# Side-chain changes in a nanobody against an iron-sulfur cluster assembly protein

The target is a bacterial iron-sulfur cluster assembly protein, or one domain of it.

Target sequence: MSESISREEVLETLKKVRHPEIARTLVELGMIRDVEVDGGTVTVTMALPFPTVPIQDYLAQIVIDAVSESSDELKVKVEFVEMTPEEKANFFKMAREGWIGPI

Starting nanobody: QVQLVESGGGLVQAGGSLRLSCAASGSTSSISRMGWYRQAPGKERELVAAIGLNYGLLYYADSVKGRFTISRDNAKNTVYLQMNSLKPEDTAVYYCAARLFLGRPDYWGQGTQVTVSS

Folding the sequences together gives this model.
């Protein structure tokens, strides 16, 4: 919808969202697969390295909060998919670098 | 809050093994990492090993790589430190610690003594 938030605006917002455990953004980690905007509903598909992870509800909430900041009339949904093997390998490479600082 | 209970310390001969356990209880859902620190007399406390509870990320101090293995029982919020090929310089009080987010550990156990004799 041209009178609501665009897909590109959502993507730009999500580039700023940091992971709570790893010193990287969700985008850098490859955790934002897709964004779909349909009327007043924004659907964010997040990719996880496993079918489920303990903090996935927290991750969904920080994404919802970030996208909703521009308008409290948006409906924001988060869906999860599992990473491909290539995406998972990249995730773990970046996560190891960002998880524990220099020894 | 979070309570950490260590067990498994003791006296062992050089070259021997011990397995430390740390059970977490209380408000454990926000713990992101658990690990083991140690402190020998006259030395500063050092991080020995850590495990991430969300993705299974691992850390080992160089001095223990290849000898110590950290692991987790997902069902019991319990972390283990398997210590093999122990040396006298491994003698220390070993502390379990838990971290909620990136940064210093927020919760500490009381410590368990490990003594490695020649």
């Amino acid at each position: 919808m041209s009178e609501s938030i665009s897909r590109e605006e959502v993507l730009e917002t999500l580039k700023k969202v940091r992971h709570p455990e790893i010193a990287r953004t969700l985008v850098e980690l490859g955790m934002i697969r897709d964004v779909e905007v349909d009327g007043g509903t924004v659907t964010v598909t997040m990719a996880l390295p496993f079918p489920t992870v303990p903090i996935q509800d927290y991750l969904a909430q920080i994404v919802i909060d970030a996208v909703s900041e521009s308008s409290d009339e948006l409906k924001v949904k988060v869906e999860f998919v599992e990473m491909t093997p290539e995406e998972k390998a990249n995730f773990f490479k970046m996560a190891r670098e960002g998880w524990i600082g220099p020894i | 809050q979070v309570q950490l209970v260590e067990s498994g310390g003791g006296l062992v001969q050089a070259g021997g093994s011990l397995r430390l356990s740390c059970a977490a209880s209380g408000s454990t859902s926000s713990i992101s990492r658990m690990g083991w620190y140690r402190q020998a007399p006259g030395k500063e406390r050092e991080l020995v090993a850590a495990i991430g509870l969300n993705y299974g990320l691992l850390y080992y101090a160089d001095s223990v790589k290849g000898r110590f293995t950290i692991s987790r029982d997902n069902a019991k919020n319990t972390v283990y430190l398997q210590m093999n090929s122990l040396k006298p310089e491994d003698t220390a009080v070993y502390y379990c610690a838990a971290r909620l987010f990136l940064g210093r550990p927020d919760y500490w156990g009381q410590g368990t003594q490990v003594t490695v004799s020649s």

The site comprises target loops around Glu21 and Phe50, helical surfaces around Tyr58 and Phe92, and the C-terminal tail from Trp99 to Ile103. Numbering is sequential along each chain, rather than by an antibody scheme. All structures and binding outcomes are computational estimates, and none has been measured. Each mutant is made from and compared with the parent, the best design at that point.

## CDR2 and neighboring loops

The mutant with tyrosine in place of Leu57 and phenylalanine in place of Leu102 looks, in prediction, like a large step backward. Binder Leu57 rests against target Phe92, Ala95, Arg96 and Trp99, while binder Leu102 has no consistent partner. A ring at 57 may crowd this surface, but no reliable complex emerges to show it.

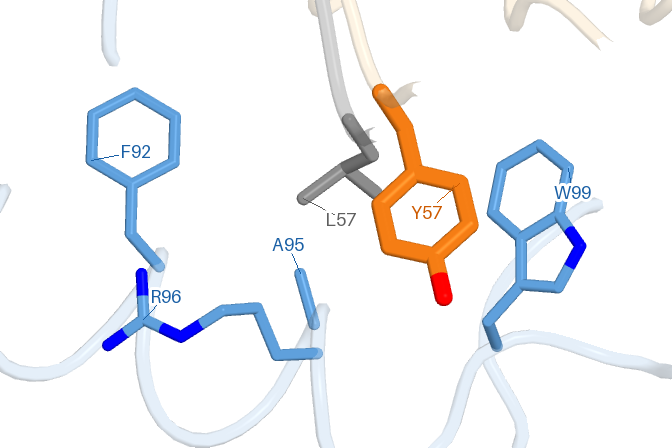
Tyrosine in place of Leu57 beside target Phe92, Ala95, Arg96 and Trp99, with the old side chain gray, the new orange and the target blue. Each close-up shows one of several predicted models, with close polar atoms joined by dashes; the text counts only contacts that most of the models share.

The predicted outcome of phenylalanine in place of Tyr55 and glutamate in place of Tyr59 is a large loss of binding, with no dependable pose. Binder Tyr55 hydrogen-bonds to target His19 amid Ile22, Pro49, Phe50, Val53, Phe91 and Phe92, and binder Tyr59 contacts target Ile100. Losing the hydroxyl at 55 or putting a charge beside isoleucine could each be costly.

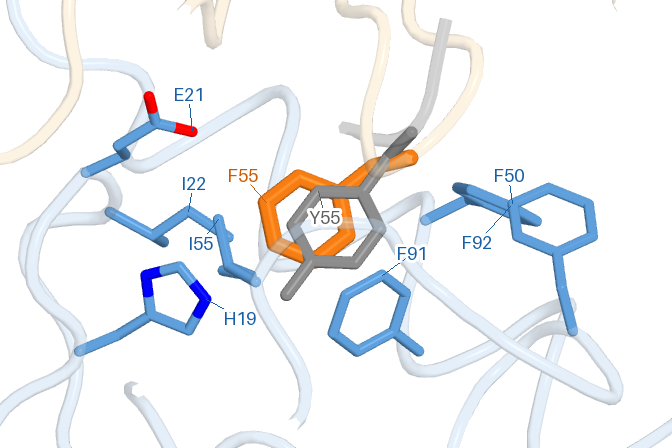
Phenylalanine in place of Tyr55 among target His19, Ile22, Phe50, Phe91 and Phe92.

The form with tryptophan in place of Leu53 and leucine in place of Asn54 is expected to grip the target far less tightly. Binder Leu53 only grazes target Pro54, whereas binder Asn54 hydrogen-bonds to target Glu21 and contacts Ile55. Leucine cannot supply that bond, and tryptophan adds bulk. The mutant cannot be placed confidently.

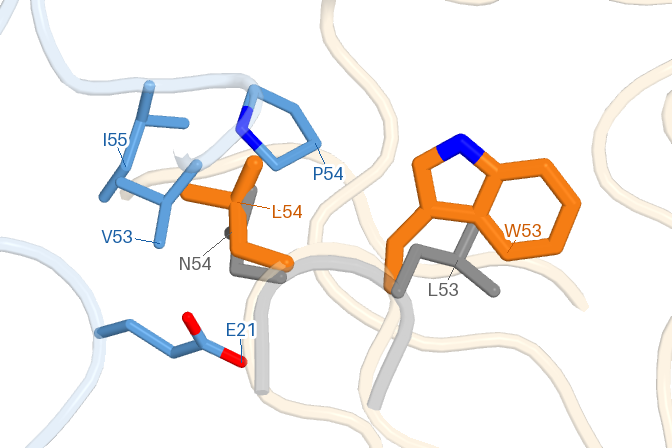
Tryptophan and leucine in place of Leu53 and Asn54, overlaid on the parent's pose near target Glu21, Pro54 and Ile55.

With methionine in place of Arg33 and isoleucine in place of Leu57, predicted binding is probably diminished. In CDR1, methionine keeps contact with target Trp99 but forfeits arginine's hydrogen bonds to the Glu21 and Trp99 backbones. Isoleucine retains target Ala95 and Trp99 but loses Phe92 and Arg96. A new bond from binder Arg99 to the target Ile100 backbone apparently does not compensate.

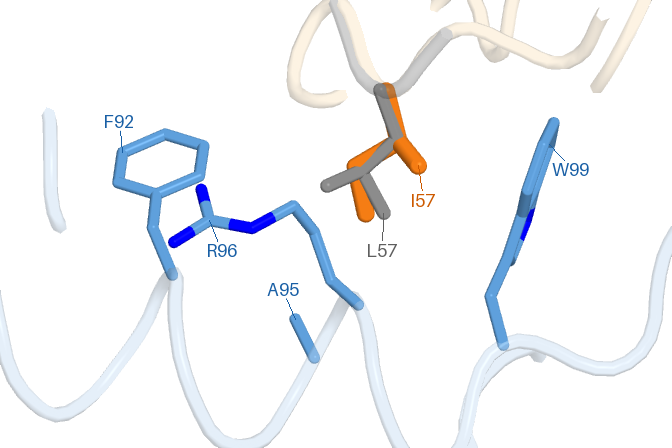
Isoleucine in place of Leu57 near target Phe92, Ala95, Arg96 and Trp99.

The mutant with asparagine in place of Gly52 and serine in place of Tyr59 looks essentially neutral in prediction. Asparagine turns glancing contacts into a hydrogen bond to target Glu21 and packing against Trp99. Serine meets target Trp99 instead of Ile100, and binder Tyr55 loses target Phe92. Gains and losses may cancel, and the starting design remains the parent.

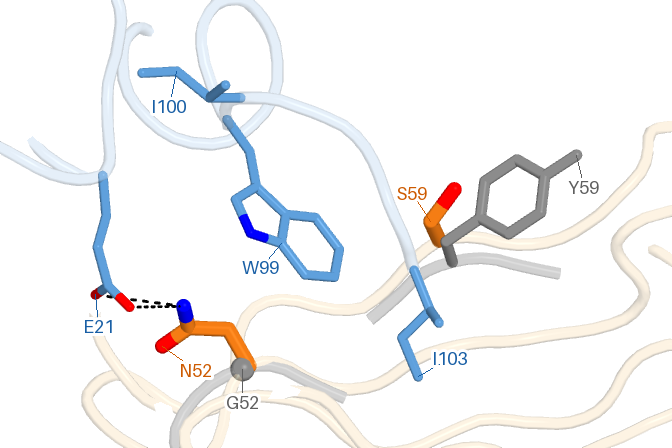
Asparagine and serine in place of Gly52 and Tyr59 near target Glu21, Trp99 and Ile100.

## CDR3 and the aromatic pocket

The computed outcome of valine in place of Asp106 is a gain in binding. The CDR3 aspartate has no stable partner, whereas valine packs against target Ile103. A nonpolar group plausibly suits this terminal isoleucine, and removing an acid may reduce repulsion from its carboxylate. Binder Leu102 also gains a backbone hydrogen bond with target Pro20 and contact with Glu21. This mutant becomes the parent.

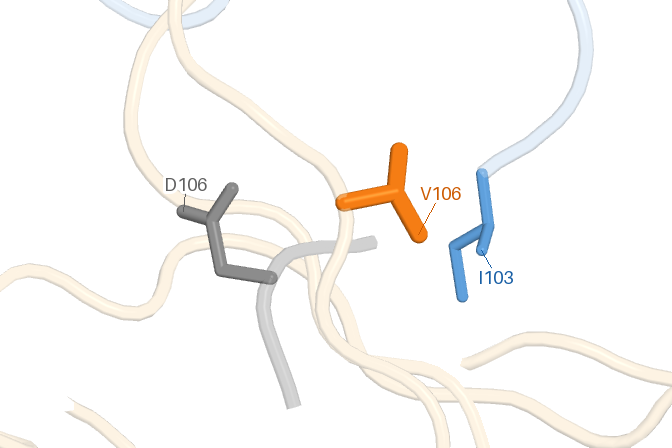
Valine in place of Asp106 beside target Ile103.

The form with arginine in place of Tyr55 and valine in place of Leu102 is predicted to hold the target much more weakly, and yields no credible pose. Arginine would bring a charge into tyrosine's largely hydrophobic pocket. Valine may also be too short to match binder Leu102, which now lies against target Pro20, Glu21 and Ile22.

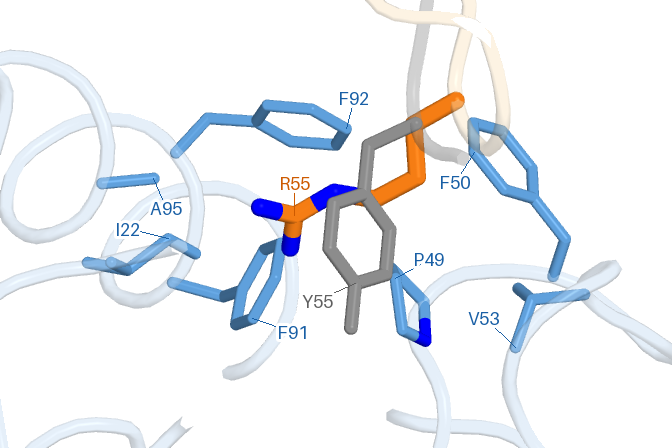
Arginine in place of Tyr55, overlaid on the parent's pose among target Ile22, Phe50, Phe91 and Phe92.

## CDR1 and adjoining surfaces

With glycine in place of Ser32, modelled binding appears unaffected. Serine's contact with target Glu21 dwindles to a light touch, suggesting that it contributes little in this parent.

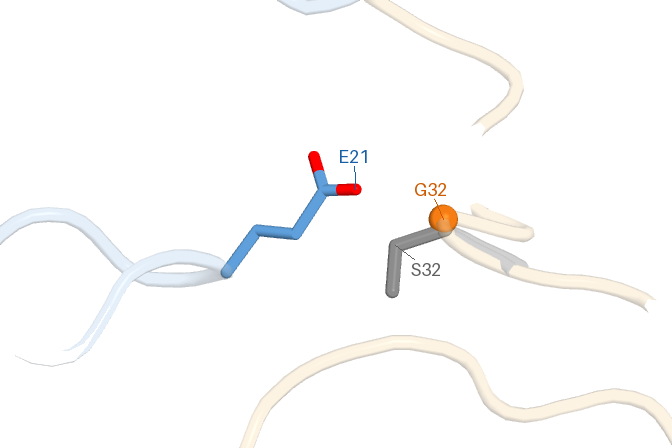
Glycine in place of Ser32 near target Glu21.

The mutant with phenylalanine in place of Gly35 looks like a step backward in prediction. The ring packs against target Ile103, which glycine only brushes. However, binder Ala50 loses that same residue, and binder Asn54 loses a hydrogen bond to the target Ile55 backbone. The added contact seems to displace existing ones.

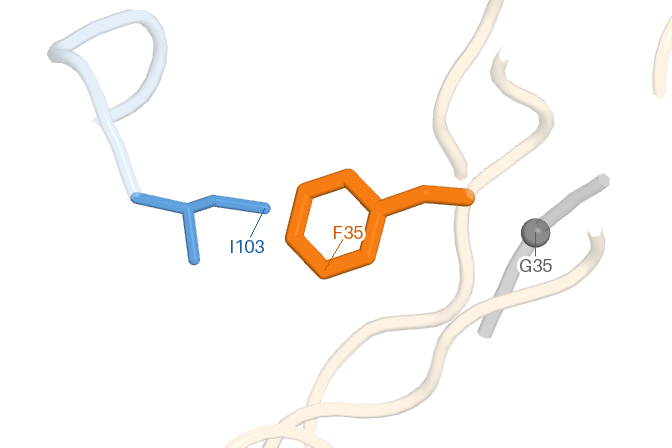
Phenylalanine in place of Gly35 beside target Ile103.

The expected outcome of tyrosine in place of Ser32 is a loss of binding. Contact with target Glu21 persists, but binder Tyr37, Asn54 and Leu102 lose hydrogen bonds to the backbones of target Ile103, Ile55 and Pro20, respectively. Since glycine is tolerated here, bulk is the likely difficulty.

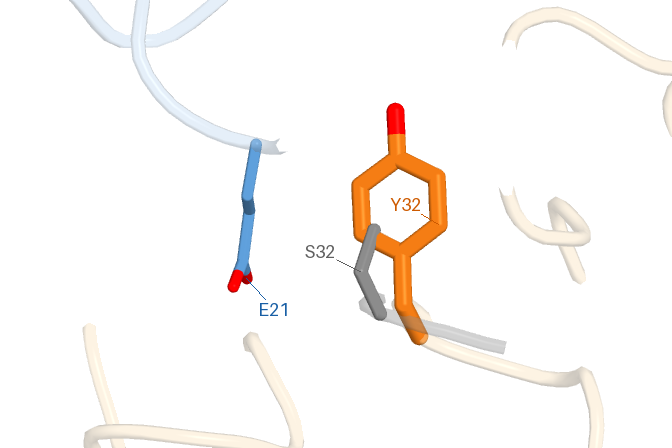
Tyrosine in place of Ser32 beside target Glu21.

The form with glycine in place of Arg33 and serine in place of Asn54 is predicted to grip less tightly. Glycine gives up arginine's bond to the target Glu21 backbone and its packing against Trp99 and Ile103. Serine still hydrogen-bonds to target Glu21, but not to the Ile55 backbone. CDR3 contacts also rearrange, so no single loss can be blamed.

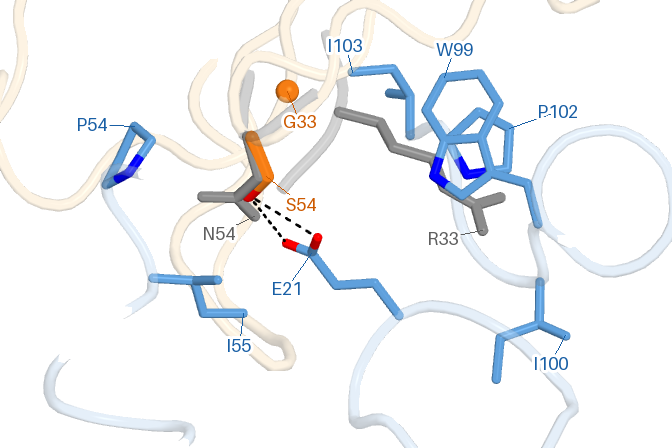
Glycine and serine in place of Arg33 and Asn54 near target Glu21, Ile55, Trp99 and Ile103.

With leucine in place of Gly35 and glycine in place of Tyr55, computed binding falls sharply and no trustworthy pose remains. Glycine would leave the pocket empty and target His19 without its partner, while leucine may crowd target Ile103.

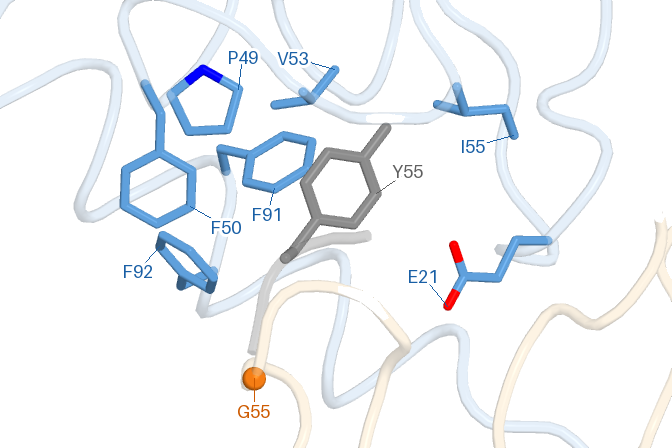
Glycine in place of Tyr55, overlaid on the parent's pose near target Pro49, Phe50, Phe91 and Phe92.

The mutant with proline in place of Gly35 looks like a setback in prediction. Proline merely skims target Pro102, while binder Tyr37 and Ala50 lose their respective hydrogen bond and packing with target Ile103. Like the larger residues tried here, proline may disturb the seating of the tail.

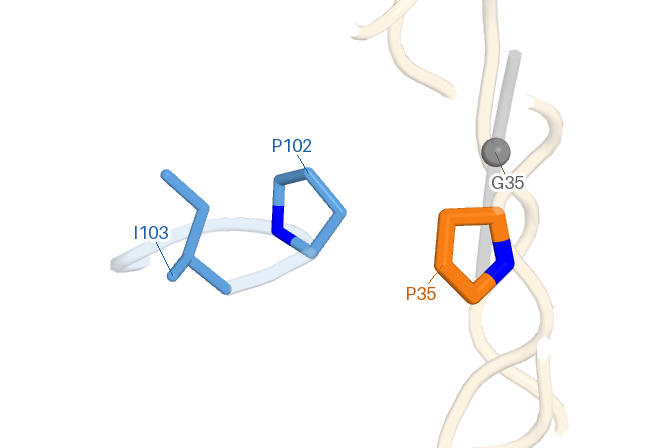
Proline in place of Gly35 near target Pro102 and Ile103.

The predicted outcome of tryptophan in place of Arg33 and asparagine in place of Tyr55 is a large loss of binding, without a reliable complex. Asparagine is polar and probably too small to fill the pocket around target Phe91 and Phe92. Tryptophan may also fit poorly where arginine reaches the target Glu21 backbone.

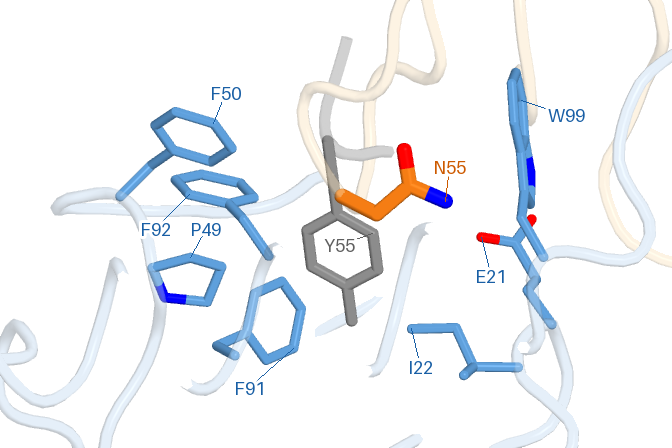
Asparagine in place of Tyr55 near target Ile22, Phe50, Phe91 and Phe92.

## The target's tail and the interface rim

The form with valine in place of Leu57 and methionine in place of Arg99 is expected to bind less tightly. Valine keeps target Phe92 and trades Ala95 for Trp99. In CDR3, methionine contacts target Pro102, abandoning arginine's packing and backbone hydrogen bond with Ile103. Binder Tyr37 and Ala50 lose their bond and packing there too, suggesting a loosened tail.

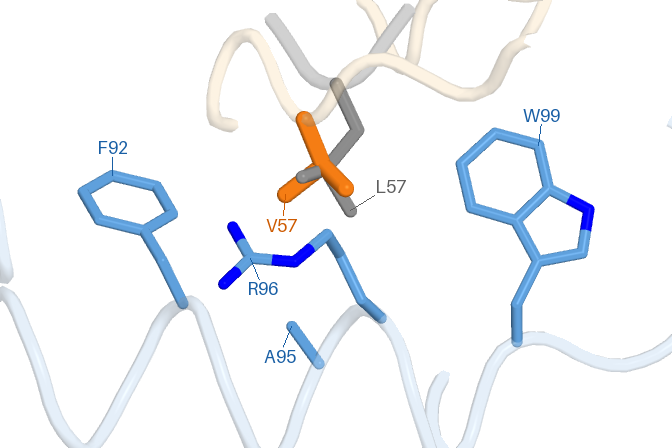
Valine in place of Leu57 near target Phe92, Ala95 and Trp99.

With glutamine in place of Arg33 and lysine in place of Ala50, predicted binding appears enhanced. Glutamine keeps contact with target Trp99 and Ile103, though not the bond to the Glu21 backbone. Lysine retains alanine's contact with target Ile103, adds Trp99 and hydrogen-bonds to the Gly101 backbone, as suits a long chain with a charged tip. Binder Ser32 gains a bond to target Glu21 and binder Leu47 meets target Ile103, although CDR3 loses some contacts. Neither change is tested alone, and both pass into the new parent.

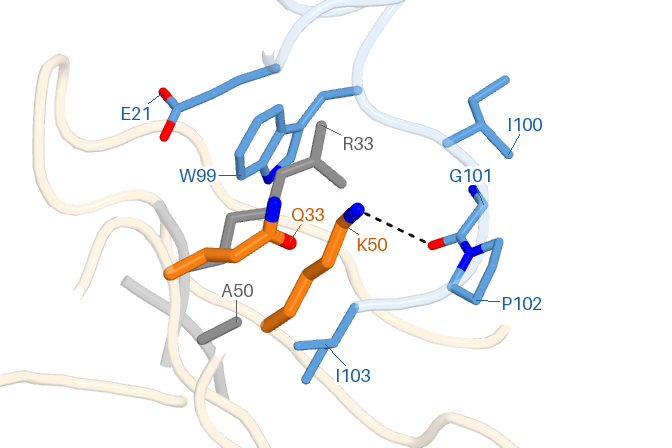
Glutamine and lysine in place of Arg33 and Ala50 near target Glu21, Trp99, Gly101 and Ile103.

The mutant with leucine in place of Ser30 and glutamate in place of Gly103 looks like an improvement in prediction. Neither binder position consistently touches the target before or after, so direct contacts do not explain the gain. Binder Phe101 regains target Pro20 and Tyr58, while binder Asn54 loses target Pro54 and its Ile55 backbone bond. Both changes are carried forward.

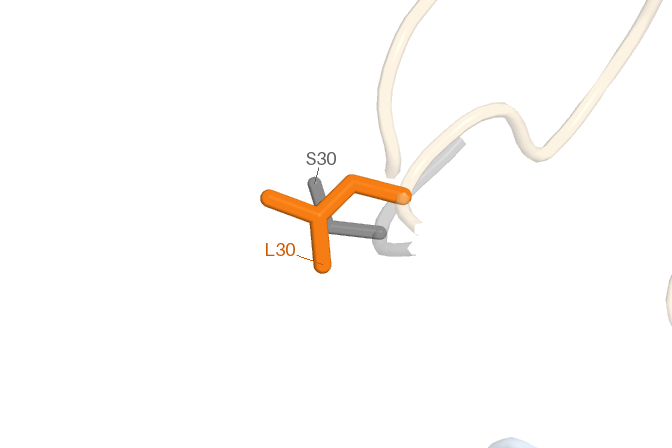
Leucine in place of Ser30, with no target residue near enough to draw.

The computed outcome of glutamate in place of Pro105 is no real change in binding. Neither side chain engages the target steadily, and the parent keeps proline.

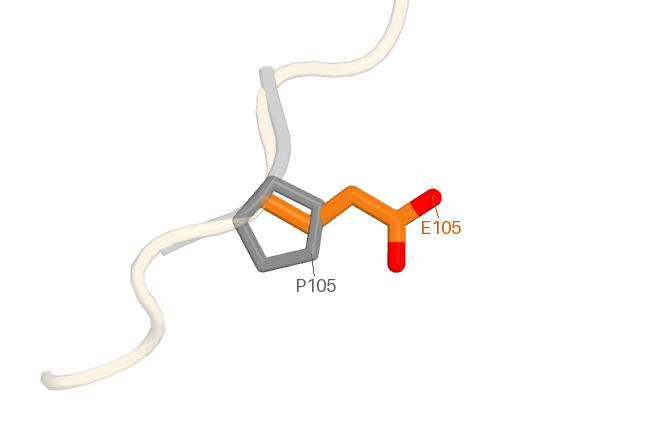
Glutamate in place of Pro105, with no target residue near enough to draw.

## What the target favors

The best design carries Leu30, Gln33, Lys50, Glu103 and Val106. Its interface is confidently modelled, and it is predicted to bind far better than the starting nanobody.

Final sequence: QVQLVESGGGLVQAGGSLRLSCAASGSTSLISQMGWYRQAPGKERELVAKIGLNYGLLYYADSVKGRFTISRDNAKNTVYLQMNSLKPEDTAVYYCAARLFLERPVYWGQGTQVTVSS

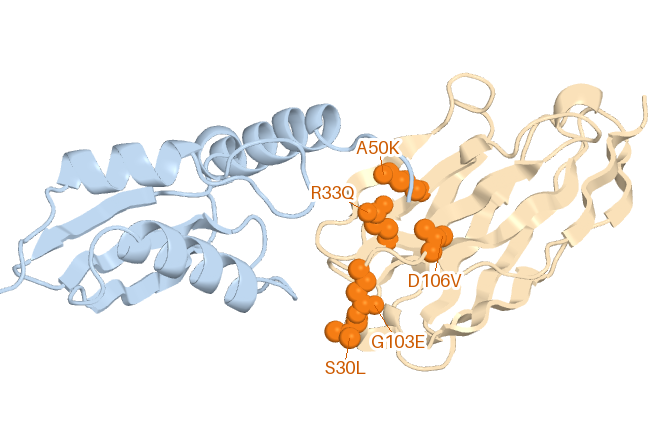
The final complex, with the target pale blue, the binder pale orange and changed side chains as orange spheres.

The predictions favor tyrosine at binder position 55, filling the hydrophobic pocket and hydrogen-bonding to target His19. Every replacement fares much worse, although each accompanies another change. Nearby, they favor a hydrogen-bond donor such as binder Asn54 for target Glu21, binder Leu57 against target Phe92 and Ala95, and binder Phe101 against target Pro20 and Tyr58.

At the tail, the predictions favor surrounding target Ile103 with nonpolar contacts, notably from binder Val106 and Leu47, supported by Gln33 and Arg99. Binder Lys50 and Tyr37 supply hydrogen bonds to the tail's backbone. They disfavor bulk at binder position 32, replacement of binder Gly35, and added contacts that dislodge the tail from its existing partners.